Student: Which surface of the target does this nanobody cover? The target is an HxlR family transcriptional regulator from Bacteroidota, possibly just one domain of it.

Target sequence: MEIEELSTEQKIKHVQDTLFVMSGKWELPVLIAINAGNIRFKDLQRSVPNITTKVLSKELKDLEINKLVVRTIYNTSPVSIEYRVSPYCKSLKPLVDEMIKWGYNHRIEISK

Starting nanobody: EVQLVESGGGLVQAGGSLRLSCVASGIDSTLDVAAWYRQPPGNERDWVATIVYGETTYADSVKGRFTVSRDNAKNTLYLQMNSLEPEDTATYYCWDVIAQIWGQGTLVTVSS

The predicted pose of the binder on its target:
Amino acid sequence: MEIEELSTEQKIKHVQDTLFVMSGKWELPVLIAINAGNIRFKDLQRSVPNITTKVLSKELKDLEINKLVVRTIYNTSPVSIEYRVSPYCKSLKPLVDEMIKWGYNHRIEISK
Amino acid sequence: EVQLVESGGGLVQAGGSLRLSCVASGIDSTLDVAAWYRQPPGNERDWVATIVYGETTYADSVKGRFTVSRDNAKNTLYLQMNSLEPEDTATYYCWDVIAQIWGQGTLVTVSS
């Protein structure tokens, strides 16, 4: 796909599709934390400031529905659960990296 | 902090029915991923059933007789036990997979 060949309407539509999935307060922070190795619920909650258990549980469910997170249920004694980014989610890494870079520089700019 | 309290246990004759409840208290419990276990007298704790966001699985020994359900509004997990047998005699425990905590247990005694 060549971005330069897209009409303005098409560009807006594709950005809106991305925002529909990624526009929440918690989706990207949770994905970043999982990708950093926080695959257990308690580790995730600890690594994402101010997220409650209820919110984290709902966000993980939503991320799974959107195919960005895979949960695995282990028949250990007792039963346990882990969360990992899906193979499909890895395609978001370049986007997330640029968002992080832009956010860092933006904070510096508005603090002047 | 989360606490789980099981209730509904008691003495019942074979062929009878009981419904167990597990109530989660505290701001961090959802019971969206949870399990029931039972510990027969003098034995180890055995897996009974698991629920993952409404999807249930059962041990072979209880399939067709036991049903797990959840009431989101009451933050309560249920175990409906039908066609009870003396072999079902045990202390029943609720396990919150997300919070990684056990309830205190409720005793079920099935007399022949």
């Amino acid at each position: 796909m060549e971005i330069e060949e897209l009409s303005t309407e098409q560009k807006i539509k594709h950005v809106q599709d991305t925002l529909f999935v990624m526009s929440g307060k918690w989706e990207l922070p949770v994905l970043i934390a999982i990708n950093a190795g926080n695959i257990r619920f308690k580790d995730l909650q600890r690594s994402v400031p101010n997220i409650t258990t209820k919110v984290l549980s709902k966000e993980l469910k939503d991320l799974e529905i959107n195919k960005l997170v895979v949960r695995t249920i282990y028949n250990t004694s007792p039963v346990s659960i882990e969360y990992r980014v899906s193979p499909y989610c890895k395609s978001l890494k370049p986007l997330v990296d640029e968002m992080i870079k832009w956010g860092y520089n933006h904070r510096i700019e508005i603090s002047k | 902090e989360v606490q789980l309290v099981e209730s509904g246990g008691g003495l019942v004759q074979a062929g009878g029915s009981l419904r167990l409840s597990c109530v989660a208290s505290g701001i961090d419990s959802t019971l969206d991923v949870a399990a029931w276990y039972r510990q027969p007298p003098g034995n180890e704790r055995d897996w009974v059933a698991t629920i993952v966001y409404g999807e249930t699985t059962y041990a072979d020994s209880v399939k067709g007789r036991f049903t797990v359900s959840r009431d989101n509004a009451k933050n309560t997990l249920y175990l409906q036990m039908n066609s009870l047998e003396p072999e079902d005699t045990a202390t029943y425990y609720c396990w919150d997979v997300i919070a990684q905590i056990w309830g205190q247990g409720t005793l079920v005694t099935v007399s022949s």

Tutor: The modelled site spans helices, strands and nearby loops, although the starting nanobody has no reliable placement. Every structure and outcome here reflects a computed view of the interface, not a laboratory measurement. Numbering is sequential along each chain rather than by an antibody scheme. Each design is compared with the working design, the best so far.

Student: I'm worried that I98R with A99M might wreck binding. Should I be?

Tutor: No, the pair is predicted to enhance it. The binder now settles into a defined position. In its CDR3 loop, R98 lies against target F41 and hydrogen-bonds to target S57, while M99 meets target F41 and T53. Longer side chains may reach this helical surface better, though neither replacement can take the credit alone. This becomes the working design.

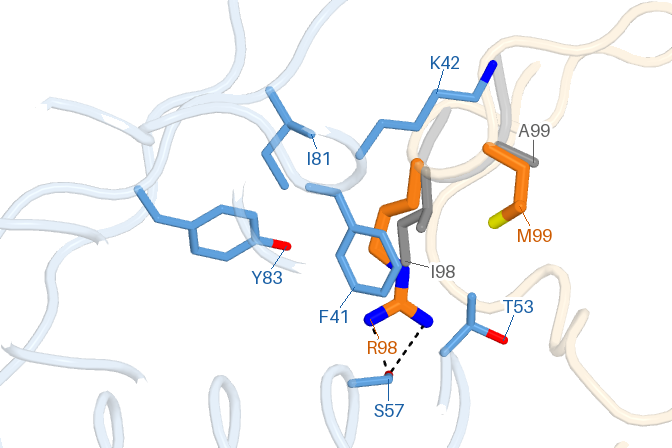
I98R and A99M near target F41, T53 and S57, with old side chains gray, new ones orange and target residues blue. The close-ups each come from a single predicted structure, whose polar contacts are dashed; the text goes by what most predictions agree on, which may be fewer bonds.

Student: Would V97Y be a gain or a loss for binding?

Tutor: A large predicted loss. V97 in CDR3 rests against target V79, S80 and I81, and with tyrosine the binder has no convincing placement. The ring is probably too bulky for a spot that suits compact valine.

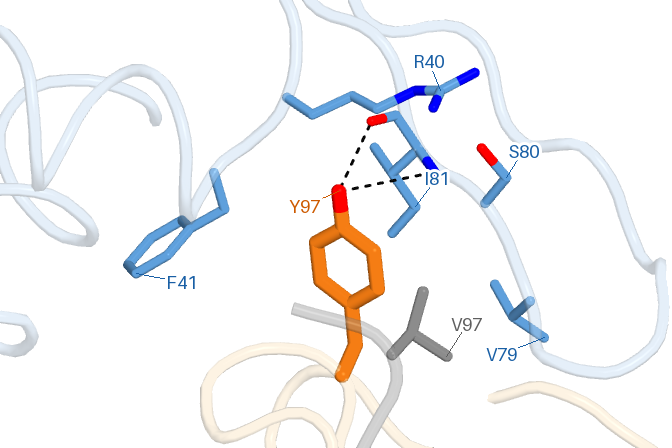
V97Y beside target V79, S80 and I81.

Student: Can you tell me whether Y53D damages the interface?

Tutor: No, binding is expected to hold about level. Y53 in CDR2 leans on target R71, whereas aspartate forms salt bridges with target K61 and R71. Meanwhile binder R98 leaves target S57 and hydrogen-bonds to target Y83. Exposed salt bridges may only repay the cost of displacing water from the charges. The working design keeps Y53.

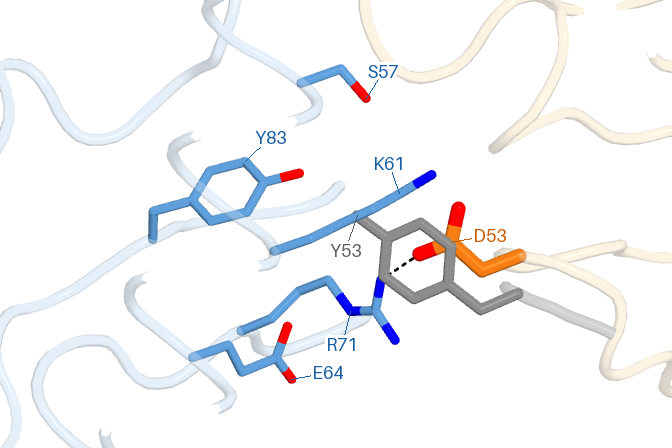
Y53D with target S57, K61, R71 and Y83.

Student: Should I prioritize Y53F with Q100R when choosing binders to make?

Tutor: No, predicted binding falls. Beforehand, Y53 contacts target R71, and Q100 in CDR3 only grazes target K42 and V79. Afterwards, the binder's position is uncertain. Arginine near target K42 could bring charge repulsion, but that cannot be separated from losing the tyrosine hydroxyl.

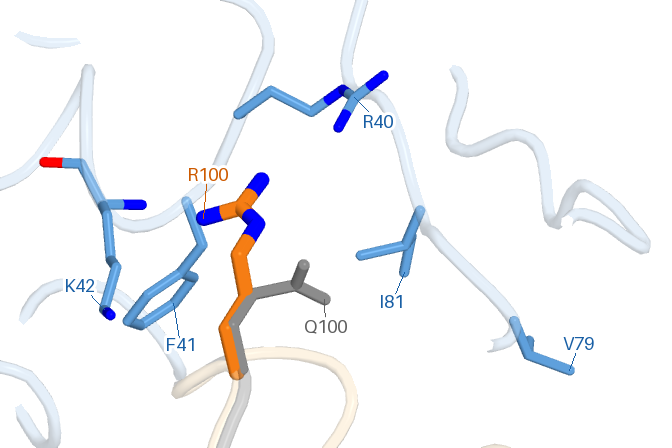
Q100R laid onto the working design's pose, near target R40, K42 and V79.

Student: Does D28L raise, lower or preserve binding?

Tutor: It lowers predicted binding sharply. D28 in CDR1 sits against target T53 and hydrogen-bonds to it through the binder's backbone. Leucine has the same backbone, yet no dependable complex emerges, suggesting that the small polar side chain matters too.

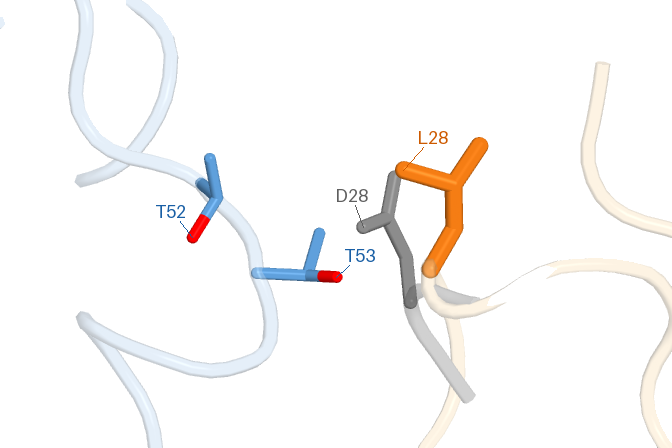
D28L beside target T52 and T53.

Student: Should I worry that T50F might ruin binding?

Tutor: Yes, it is predicted to worsen greatly. T50 in CDR2 just brushes target V79, and phenylalanine leaves the binder without a clear placement. A light contact need not mean there is room for a ring.

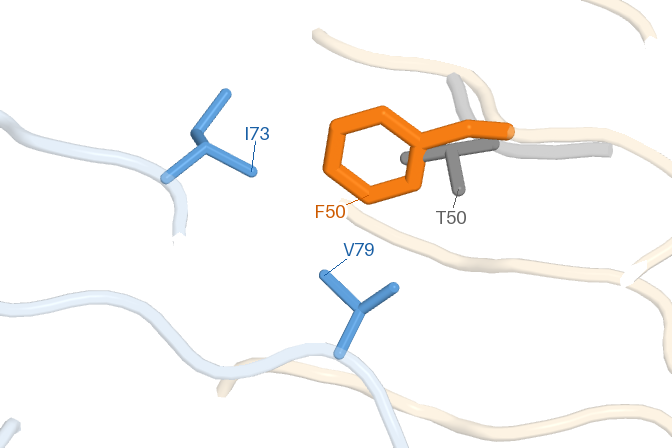
T50F near target I73 and V79.

Student: Is V33R a gain or a loss?

Tutor: A heavy loss in the predictions. V33 in CDR1 makes a hydrophobic contact with target I81, and with arginine the docking becomes unreliable. A long, charged side chain probably suits that nonpolar spot poorly.

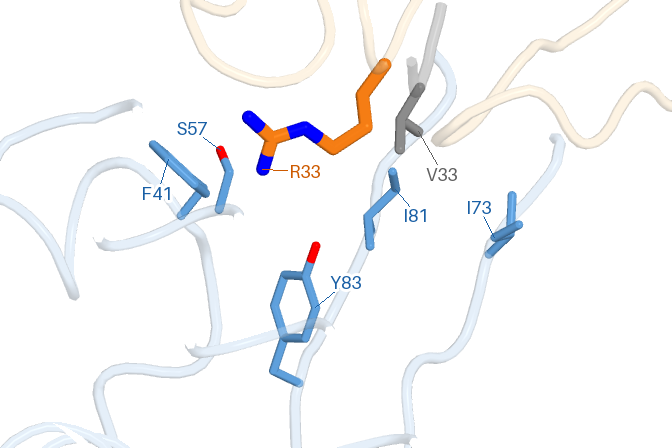
V33R with target I73, I81 and Y83.

Student: Would W95I damage the interface?

Tutor: Yes, binding is expected to suffer badly. W95 in CDR3 lies against target P78 and hydrogen-bonds to the backbone of target V79. Isoleucine offers neither the broad ring nor its NH donor, which may explain why the binder no longer settles.

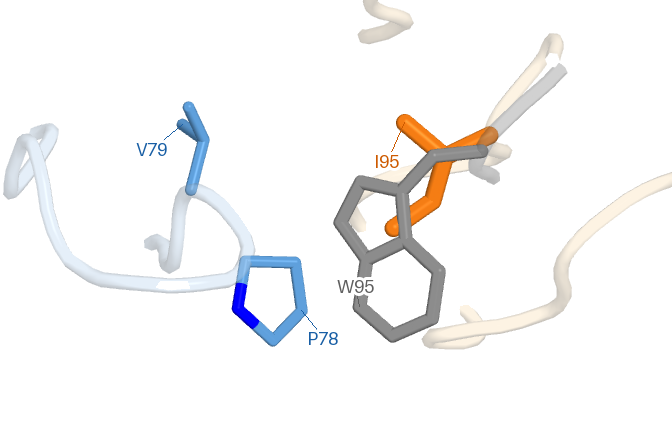
W95I beside target P78 and V79.

Student: Does V52T with Y53H deserve priority?

Tutor: No, computed binding falls steeply. In the working design, V52 touches target R71 and I73, and Y53 also meets target R71. With both CDR2 replacements, no trustworthy arrangement appears. Threonine puts a hydroxyl where a methyl may suit target I73 better, but histidine could also be responsible.

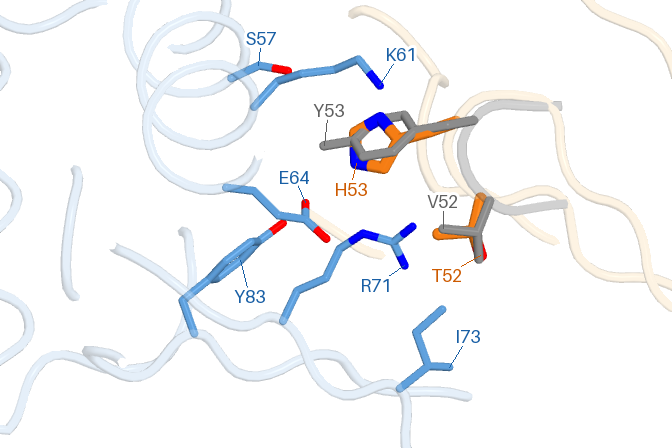
V52T and Y53H near target K61, R71 and I73.

Student: Tell me whether M99A with Q100G raises, lowers or preserves binding.

Tutor: The pair lowers modelled binding greatly. M99 covers target F41 and T53, while Q100 skims target K42 and V79; after the change, the placement is unresolved. Alanine removes nonpolar surface and glycine may loosen CDR3, so either could contribute.

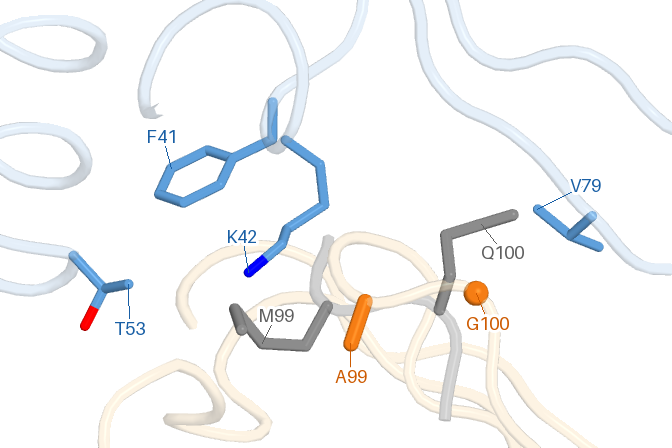
M99A and Q100G with target F41, K42, T53 and V79.

Student: I'm concerned that V97F might spoil binding. Should I be?

Tutor: Yes, it is predicted to be far worse. Valine's fit against target V79, S80 and I81 gives way to an uncertain complex. Since phenylalanine fares like tyrosine, ring bulk is a likelier cause than the hydroxyl.

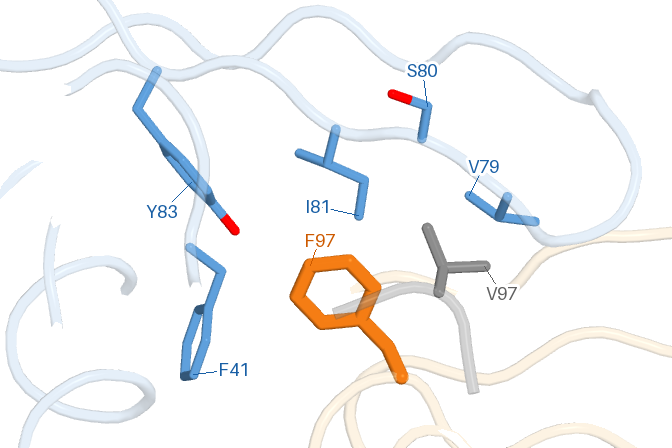
V97F near target F41, V79, S80 and I81.

Student: Would V97L bring a gain or a loss?

Tutor: A predicted loss, though milder than with the rings. Leucine is still hydrophobic, yet the binder no longer sits reliably against target V79, S80 and I81. Size and branching seem to matter here. The working design still carries only I98R and A99M.

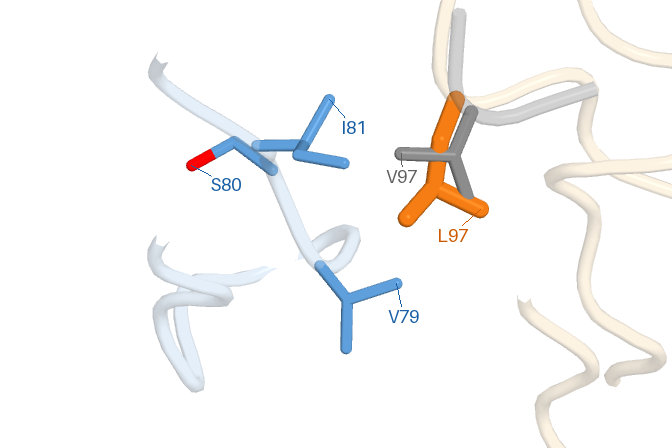
V97L beside target V79, S80 and I81.

Student: Could you tell me whether R98F harms the interface?

Tutor: No, binding is expected to benefit greatly. Phenylalanine gives up arginine's hydrogen bond to target S57, but still touches target F41 and S57 and adds target I81 and Y83. Its ring appears to suit this largely hydrophobic patch between helices and strand.

Elsewhere, binder D28 gains hydrogen bonds to target Q45 and the backbone of target T53, plus contact with target T52. Binder V52 and Y53 let go of target R71, and binder M99 leaves target T53. This becomes the working design, with F98 and M99.

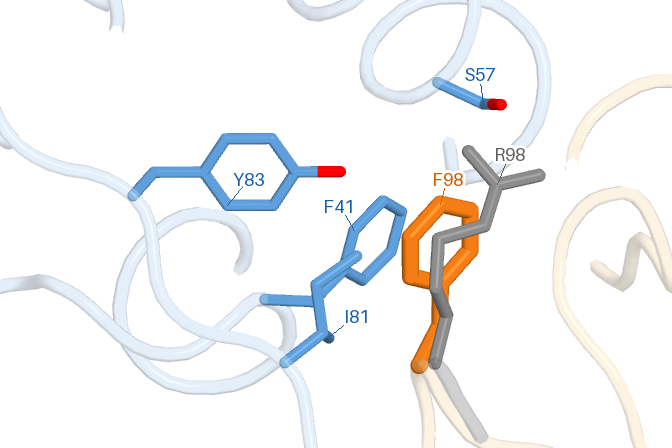
R98F among target F41, S57, I81 and Y83.

Student: Should I put F98L high on my list to make?

Tutor: There is no particular reason to, as predicted binding is about unchanged. Leucine keeps target F41 and I81 but drops target S57 and Y83. Binder T30, Y53 and M99 pick up target K54, R71 and T53, respectively. Hydrophobic bulk may therefore matter more than aromaticity. The working design keeps F98.

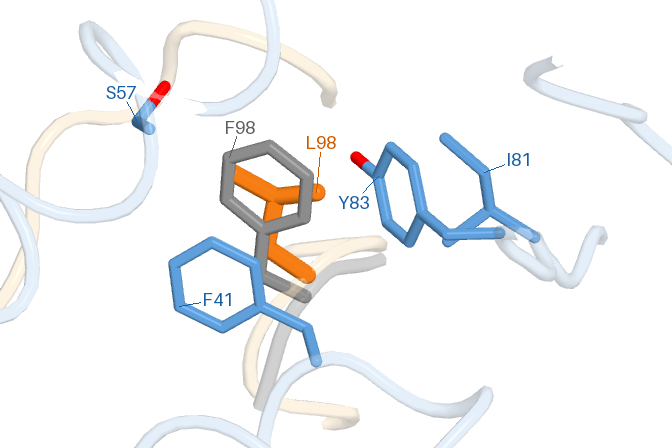
F98L among target F41, S57, I81 and Y83.

Student: Is binding raised, lowered or preserved by V52P?

Tutor: Lowered a great deal, by prediction. Proline touches target I73 just as valine does, so that contact does not explain it. However, binder Y53 loses its hydrogen bond to target S57 while gaining contact with target R71. Binder F98 also leaves target S57, and binder S29 loses its backbone hydrogen bond to target T53. Proline's rigid backbone may reshape CDR2 and disturb the wider fit.

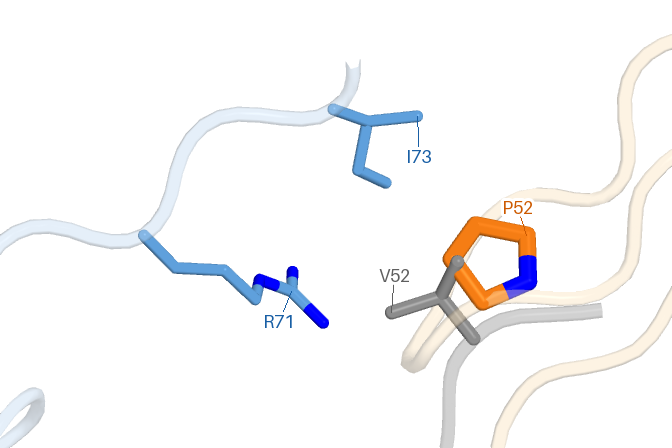
V52P beside target R71 and I73.

Student: Is there reason to fear that W95H with F98E wrecks binding?

Tutor: Yes, it is predicted to worsen severely. H95 stays against target P78 but lacks tryptophan's hydrogen bond to the backbone of target V79. E98 keeps target F41 and hydrogen-bonds to target Y83, but loses target S57 and I81. Binder Y53 gains target R71, while binder D28 loses target Q45, T52 and the T53 backbone. A charge on the hydrophobic patch and a smaller ring at binder position 95 are both plausible causes.

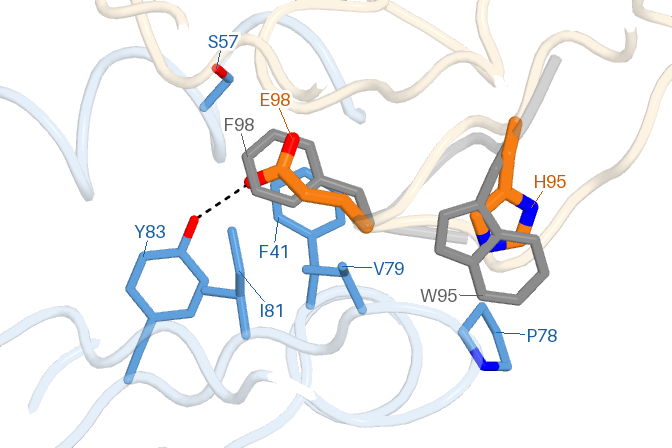
W95H and F98E with target F41, P78, V79, I81 and Y83.

Student: Would V97Y together with M99A be a gain or a loss?

Tutor: A large computed loss. Y97 meets target F41 and I81 instead of valine's stretch from target V79 to I81, and A99 makes no lasting contact where methionine touches target F41 and K42. The binder shifts: its framework Y37 reaches target T76 and S77, while its D28 loses target Q45, T52 and the T53 backbone. The ring may push the binder out of place, and shortening its residue 99 brings no rescue.

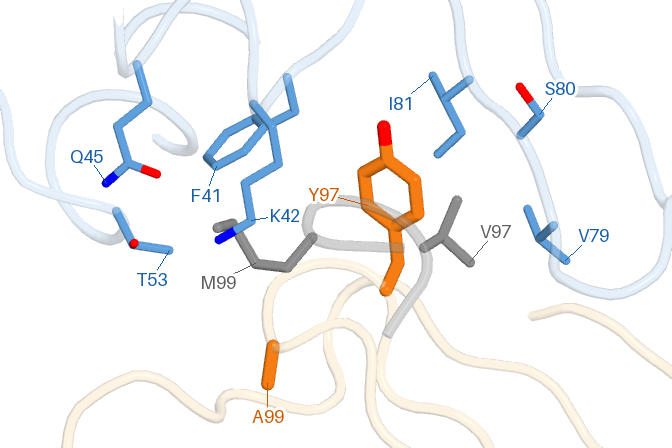
V97Y and M99A near target F41, K42, V79 and I81.

Student: Does D32Q with V97I damage the interface?

Tutor: Yes, binding is expected to suffer. D32 in CDR1 hydrogen-bonds to target S57, which glutamine hardly reaches. I97 retains valine's contacts with target V79, S80 and I81. Binder T30 gains target K54 and binder V52 gains target R71, but binder D28 and S29 lose hydrogen bonds to target T53. Weaker CDR1 anchoring may be the cost, and either replacement could cause it.

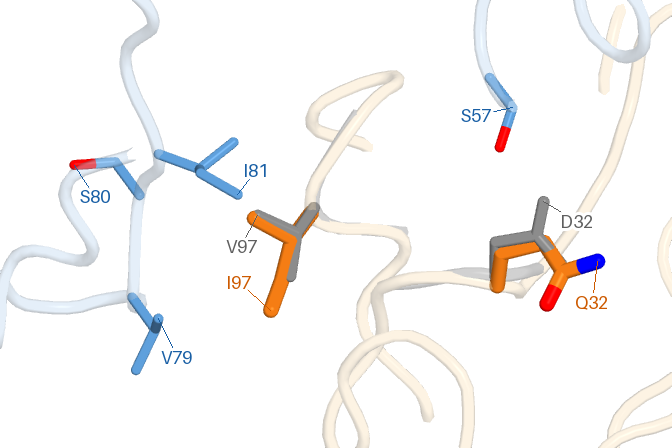
D32Q and V97I with target S57, V79, S80 and I81.

Student: Should I prioritize D28M?

Tutor: No, predicted binding drops. Aspartate hydrogen-bonds to target Q45 and T53 and nestles against target T52 and T53. Methionine manages only a bond from its backbone to target T53. Binder S29 also loses its bond to that threonine, although binder T30 gains target K54. As with D28L, a nonpolar side chain seems ill suited to this polar spot.

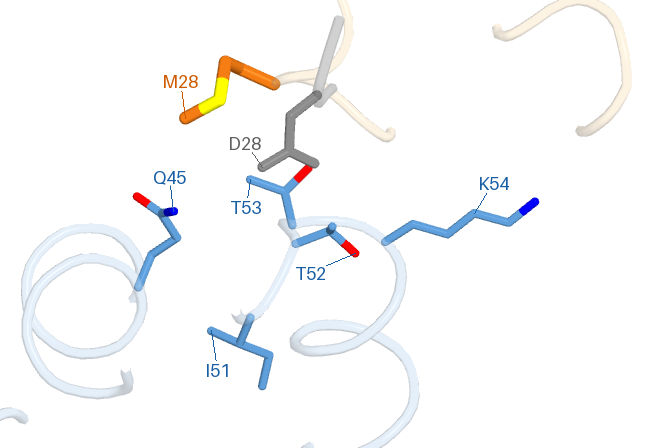
D28M near target Q45, T52, T53 and K54.

Student: Which design comes out best overall?

Tutor: The one made by R98F, which differs from the start by I98F and A99M. It has a confidently modelled interface and is predicted to bind far better than the starting nanobody.

Final sequence: EVQLVESGGGLVQAGGSLRLSCVASGIDSTLDVAAWYRQPPGNERDWVATIVYGETTYADSVKGRFTVSRDNAKNTLYLQMNSLEPEDTATYYCWDVFMQIWGQGTLVTVSS

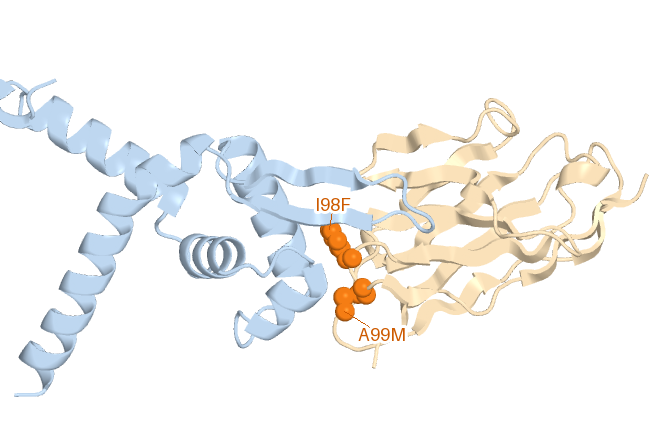
The whole final complex, with the target pale blue, the binder pale orange and the side chains from I98F and A99M as orange spheres.

Student: So what does this target want from a binder?

Tutor: The predictions favor a hydrophobic center. Binder position 98 does best with phenylalanine or leucine against target F41 and I81. Methionine at binder position 99 also covers target F41, though its contribution is never isolated. Along target P78 to I81, the favored binder residues are compact valines at 33 and 97 and tryptophan at 95, supported by framework Y37 and W102.

Around that center, they favor short polar side chains in CDR1: D28 toward target Q45 and T53 and, less certainly, D32 toward target S57. In CDR2, V52 suits target I73, while position 53 tolerates aspartate as well as tyrosine, at least alongside binder R98.

On the binder, the predictions argue against enlarging V97, shrinking W95, placing a charge at 33 or 98, making 28 nonpolar, or putting phenylalanine at 50 or proline at 52.